The target is a fibronectin type-III domain of human pikachurin: PPLDIKLGALNCTAFSIQWKMPRHPGSPILGYTVFYSEVGADKSLQEQLHSVPLSRDIPTTEEVIGDLKPGTEYRVSIAAYSQAGKGRLSSPRHVTTLSQ

The starting design is a helical minibinder of 86 residues: SNNYSPAEIREARKLLITAIILKMAFKMLVSQADSREKKRAAANRMRKHVDKQRRKVAAARMSPEARREIVAVLNELSAMINDVLN

The site spans a target sheet bearing L30, G31, T33, F35, L49, P53 and Y81, nearby loops, and a short helix from K43 to Q46. Binder helix 1 lies across the sheet, while helix 2 meets the short helix and target L49. Nothing here has been assayed: all structures and effects on binding are a model's predictions.

Problem: Binder L22, on helix 1, only grazes target L49 and S51. What does the substitution L22K do?

Solution: It is predicted to impair binding. The lysine keeps only a faint contact with target S51, though binder M24 gains one with target Q83. A charge may be poorly suited to the neighborhood of target L49.

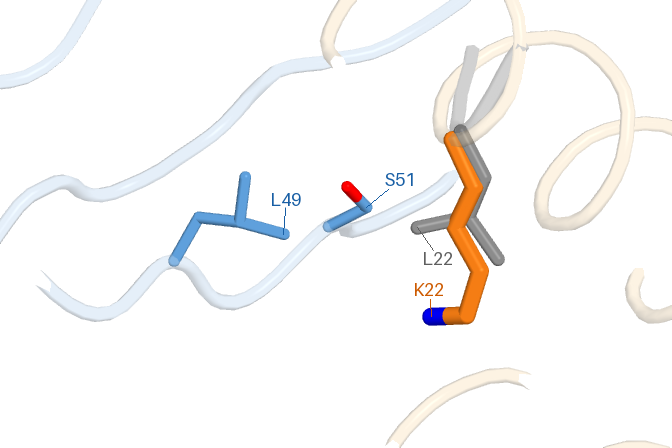
L22K beside target L49 and S51, with the old side chain gray, the new one orange and target residues blue. Throughout, dashed lines are the polar contacts of just the one model drawn; a bond that most other predictions lack is treated as absent in the text.

Problem: Binder A41, on helix 2, rests against target L45. How does A41E fare?

Solution: It scores below the baseline, and the model cannot place the binder reliably. A larger, charged side chain is probably a poor replacement for a methyl group facing leucine.

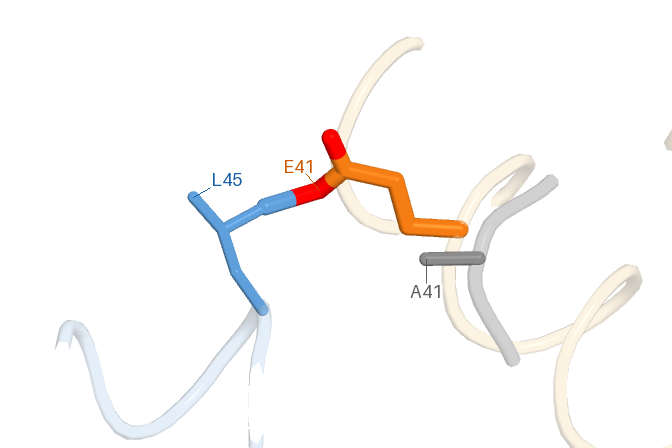
A41E next to target L45.

Problem: Binder A25, on helix 1, sits against target Y81. What follows from A25L?

Solution: The variant is predicted to bind far worse, and no dependable complex emerges. Leucine's branched hydrocarbon may not fit where the helix approaches the tyrosine so closely.

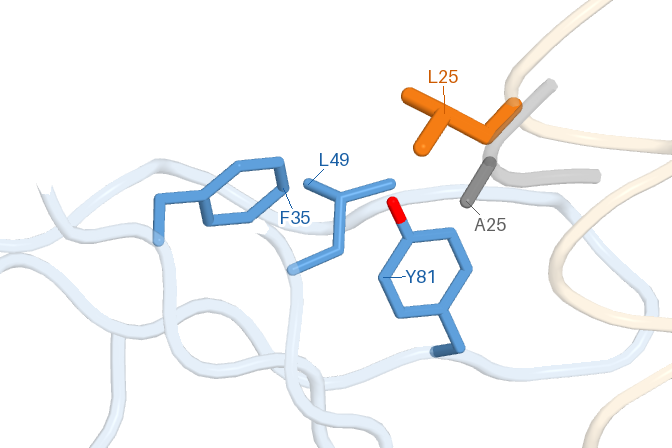
A25L among target F35, L49 and Y81.

Problem: Binder H49, on helix 2, touches target L49 and hydrogen-bonds to its backbone. Does H49V matter?

Solution: It scores about level with the baseline and is not kept. Valine makes no lasting target contact, and binder K38 loses its hydrogen bond to target S44. New contacts, from binder L22 to target S51 and binder R45 to target Q46, may compensate, or the lost bonds may be worth little.

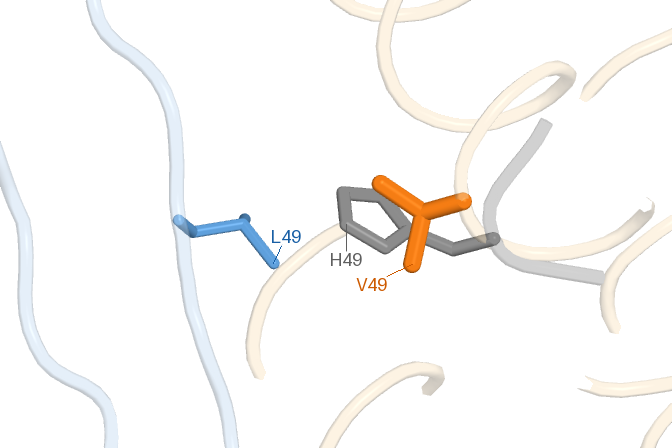
H49V beside target L49.

Problem: On helix 2, binder K38 hydrogen-bonds to target S44 and touches L45, while binder R45 bonds to the backbone of target L45 and E47. What about K38T+R45K?

Solution: Predicted binding is essentially unchanged, so the baseline stays. Threonine touches target S44 without the hydrogen bond. The new lysine keeps the backbone bonds and lies against target Q46 and Q48, suggesting that either long, basic side chain can do this job.

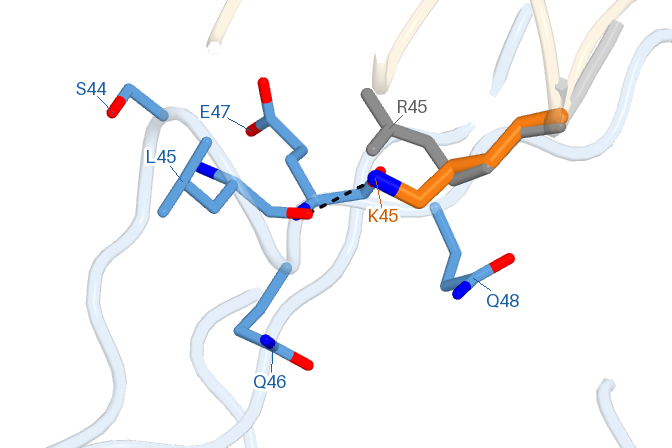
R45K along target S44 to Q48.

Problem: Binder M46, on helix 2, leans on target L49. What is the effect of M46V?

Solution: It is computed to be neutral and is not adopted. The shorter valine hardly reaches target L49, while binder R45 picks up target Q48. The methionine contact seems dispensable.

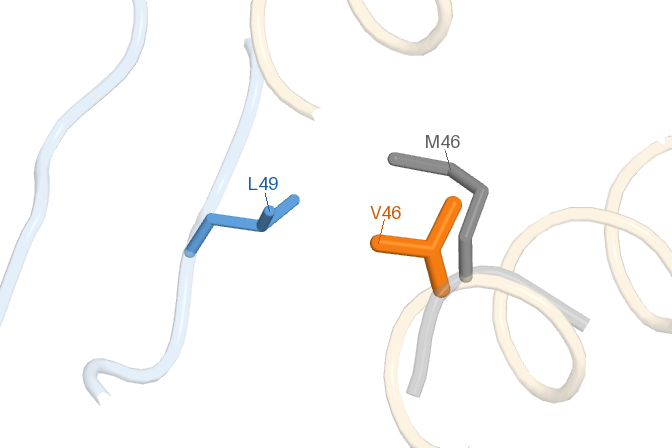
M46V near target L49.

Problem: Binder I21, on helix 1, covers target G31 and Y81. How does I21T compare?

Solution: The variant is expected to be a much weaker binder, and its placement is uncertain. Glycine has no side chain, so target G31 probably leaves a hollow beside the tyrosine that the smaller, more polar threonine fills badly.

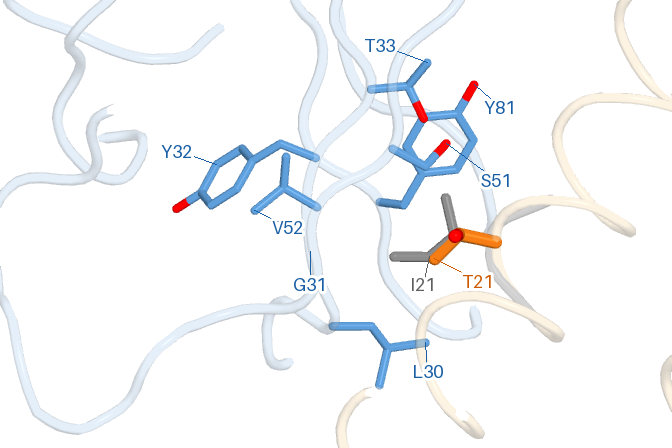
I21T laid onto the earlier design's pose, with target G31, Y81 and their neighbors.

Problem: Binder T18, on helix 1, makes only glancing contact with target P53. What happens with T18Y?

Solution: It is computed to be strongly unfavorable, with no trustworthy binding arrangement. A light contact need not mean spare room, and the aromatic ring may push the helix off the sheet.

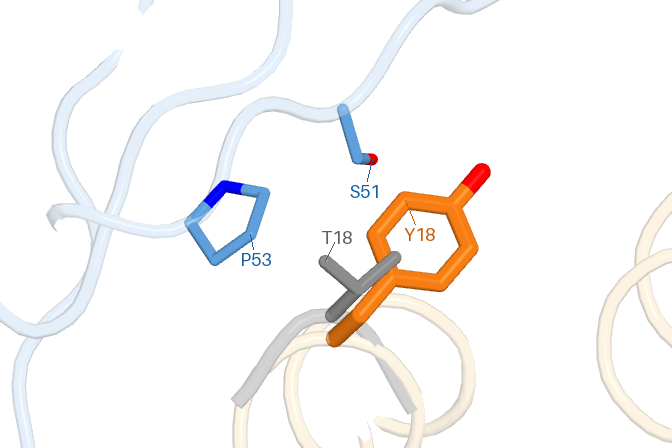
T18Y beside target S51 and P53.

Problem: Binder E37, on helix 2, touches target L45. What does reversing its charge with E37K do?

Solution: Predicted binding stays about the same, and the baseline is retained. Lysine also touches target L45, so the contact probably depends on the hydrocarbon stem that both residues share.

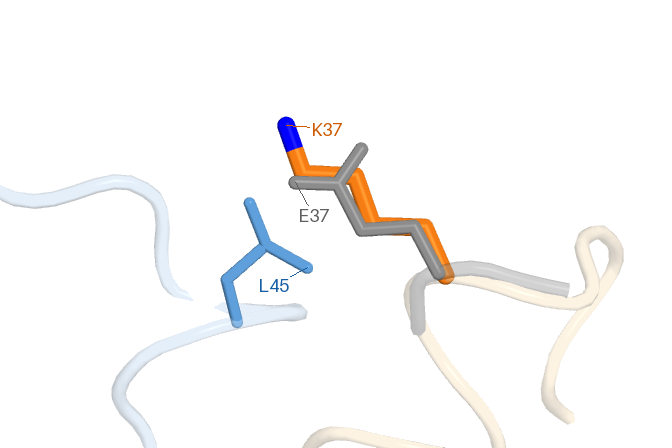
E37K next to target L45.

Problem: Binder I17 contacts target L30 and P53, and binder I21 contacts target G31 and Y81. Binder L22 skims target L49 and S51, and binder R45 bonds to the target backbone. How does I17L+I21L+L22V+R45S fare?

Solution: It scores below the baseline and yields no reliable complex. Altered branching could spoil the fit on the sheet, and serine may be too short for the backbone bonds, but the trial cannot separate these effects.

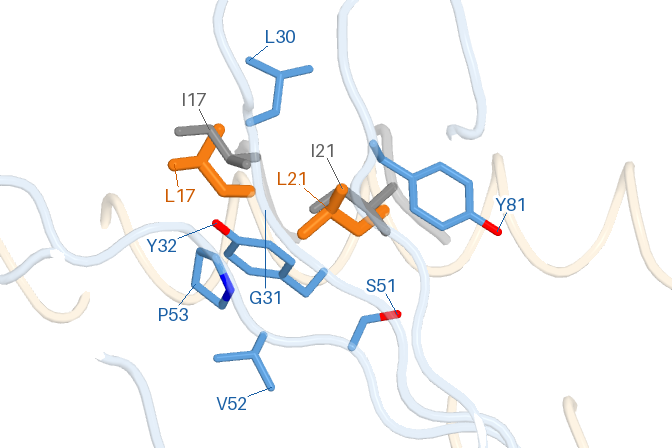
I21L and I17L with target L30, G31, P53 and Y81.

Problem: Binder K14 and I17 both meet target P53, the latter also reaching target L30. Binder M24 touches target Y81, and binder E37 touches target L45. What comes of K14S+I17V+M24L+E37Y?

Solution: The set is predicted to impair binding, and the new contacts are uncertain. Shortening three side chains on helix 1 may loosen its coverage of the sheet, though no single substitution can be blamed.

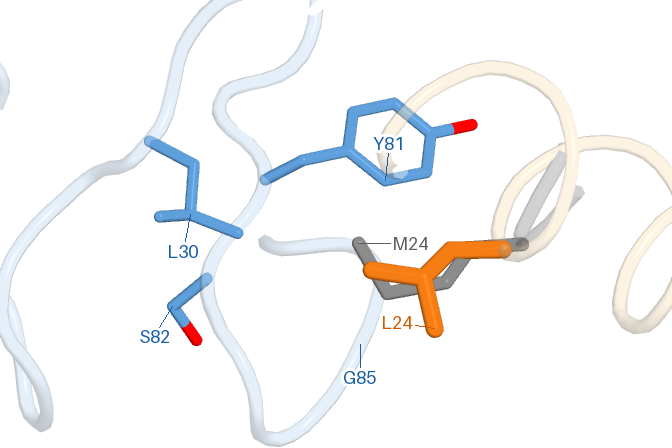
M24L among target L30, Y81, S82 and G85.

Problem: Binder R10, on helix 1, brushes target D57. Binder I21 and A25 share target Y81, and binder K38 bonds to target S44. What does R10A+I21V+A25G+K38R do?

Solution: It scores far below the baseline, without a settled placement. Trimming two neighbors of target Y81 may leave a gap, and glycine can destabilize a helix, but neither effect is isolated here.

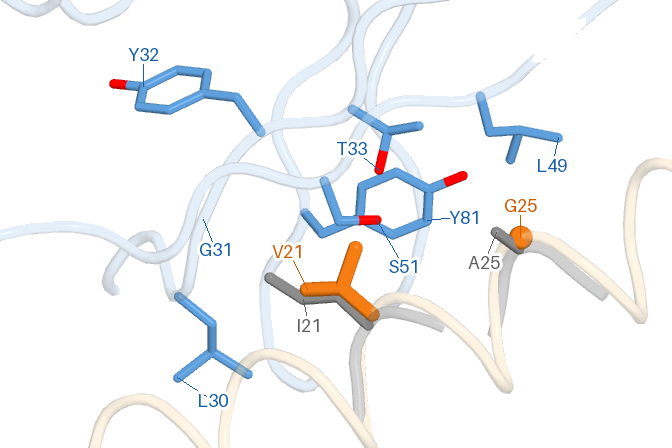
I21V and A25G with target G31, T33, L49 and Y81.

Problem: Binder M24 lies against target Y81, and binder A41 against target L45. How does M24I+A41E compare?

Solution: The pair is predicted to bind worse, and the model finds no convincing complex. A41E is unfavorable alone and could account for this, so the trial says little about M24I.

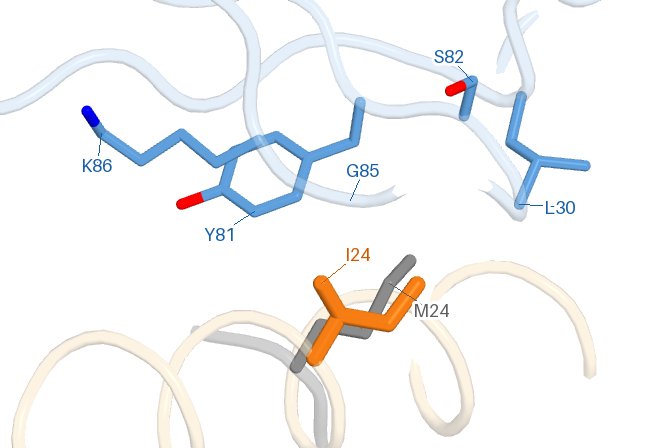
M24I near target Y81, G85 and K86.

Problem: Binder A25 presents its methyl group to target Y81. What is the effect of A25D?

Solution: It is predicted to improve binding greatly and becomes the baseline. Aspartate hydrogen-bonds to target T33 and Y81 and touches target L49, although binder H49 loses its backbone bond. The contrast with A25L suggests that this spot accepts a larger residue when it offers a compact polar partner for the two target hydroxyl groups.

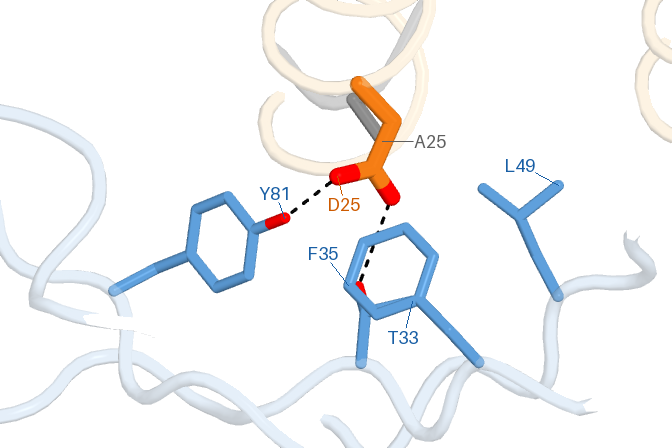
A25D among target T33, F35, L49 and Y81.

Problem: Binder I21 still covers target G31 and Y81, while binder A42, on helix 2, has no persistent target contact. What follows from I21M+A42V?

Solution: The variant is expected to be a stronger binder, and both substitutions are carried forward. Methionine keeps the old contacts and extends to target Y32 and P53, while valine just brushes target S44. Binder K38 gains a salt bridge to target D42, binder L22 settles onto target L49, binder D25 trades target L49 for F35, and binder E37 leaves target L45. Methionine's flexible reach is a plausible cause, but A42V may contribute.

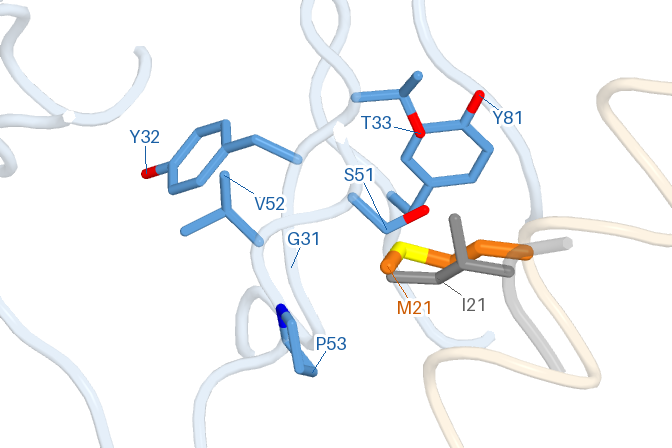
I21M with target G31, Y32, P53 and Y81.

Problem: On helix 1, binder M21 spans target G31, Y32, P53 and Y81, and binder L22 touches target L49. Binder D25 bonds to target T33 and Y81, and binder Q32 grazes target S44. What about M21I+L22H+D25A+Q32E?

Solution: It is computed to be very unfavorable and is dropped. Histidine adds a hydrogen bond to target S51, but isoleucine reaches only target G31 and Y81, alanine forfeits the aspartate's bonds, and glutamate finds no stable partner. Binder M28 also loses target F35. Undoing two adopted substitutions probably outweighs the new bond, though the four changes are not separated.

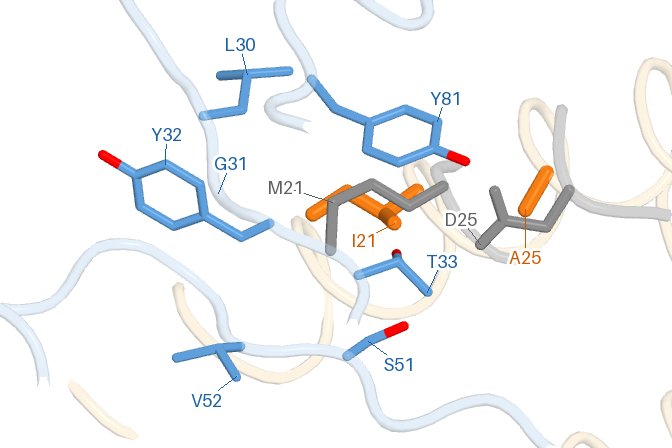
M21I and D25A with target G31, Y32, T33 and Y81.

Problem: Binder R10 now rests on target S55, and binder Q32 grazes target S44. Binder I20 on helix 1 and N82 on helix 3 have no consistent target contact. How does R10S+I20H+Q32E+N82D fare?

Solution: It scores above the baseline and replaces it. Serine scarcely reaches target S55, histidine and aspartate make no lasting contact, and glutamate sits near the like charge of target E47. These contacts do not explain the gain.

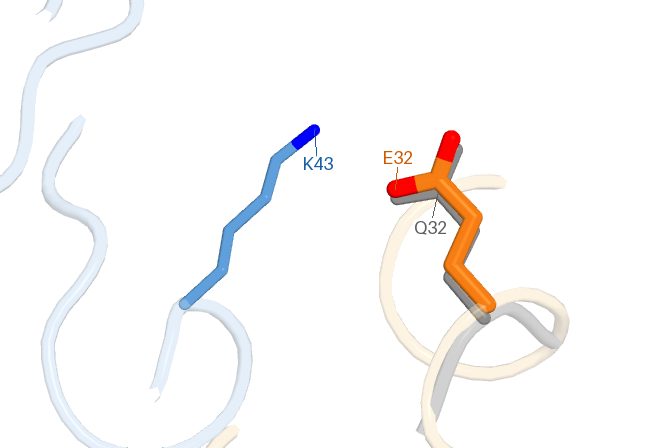
Q32E shown with target K43.

The best design carries R10S+I20H+I21M+A25D+Q32E+A42V+N82D, has a confidently modelled interface, and is predicted to bind far better than the start: SNNYSPAEISEARKLLITAHMLKMDFKMLVSEADSREKKRAVANRMRKHVDKQRRKVAAARMSPEARREIVAVLNELSAMIDDVLN

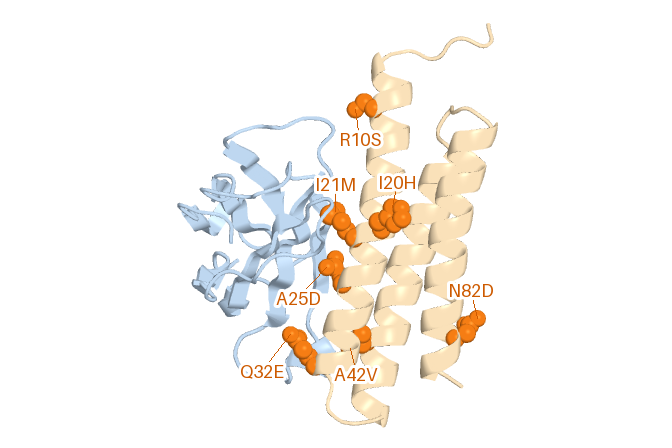
The final complex, with the target pale blue, the binder pale orange and side chains that differ from the start as orange spheres.

The predictions favor a mostly nonpolar helix 1 face with one well-placed polar residue: aspartate at binder position 25, bonding to target T33 and Y81. Binder position 21 appears to need a sizable hydrophobic side chain over target G31, with methionine, tried alongside A42V, faring best. Around these, binder I17, L22, M24, M28 and L29 cover target L30, P53, L49, Y81 and F35.

On helix 2, the favored design keeps a small alanine at position 41 against target L45 and a long, basic residue at position 45 for the target backbone. Binder positions 37, 38, 46 and 49 tolerate the substitutions tried. The predictions argue most strongly against tyrosine at binder position 18, threonine at 21 and leucine at 25, and also against lysine at 22 and glutamate at 41.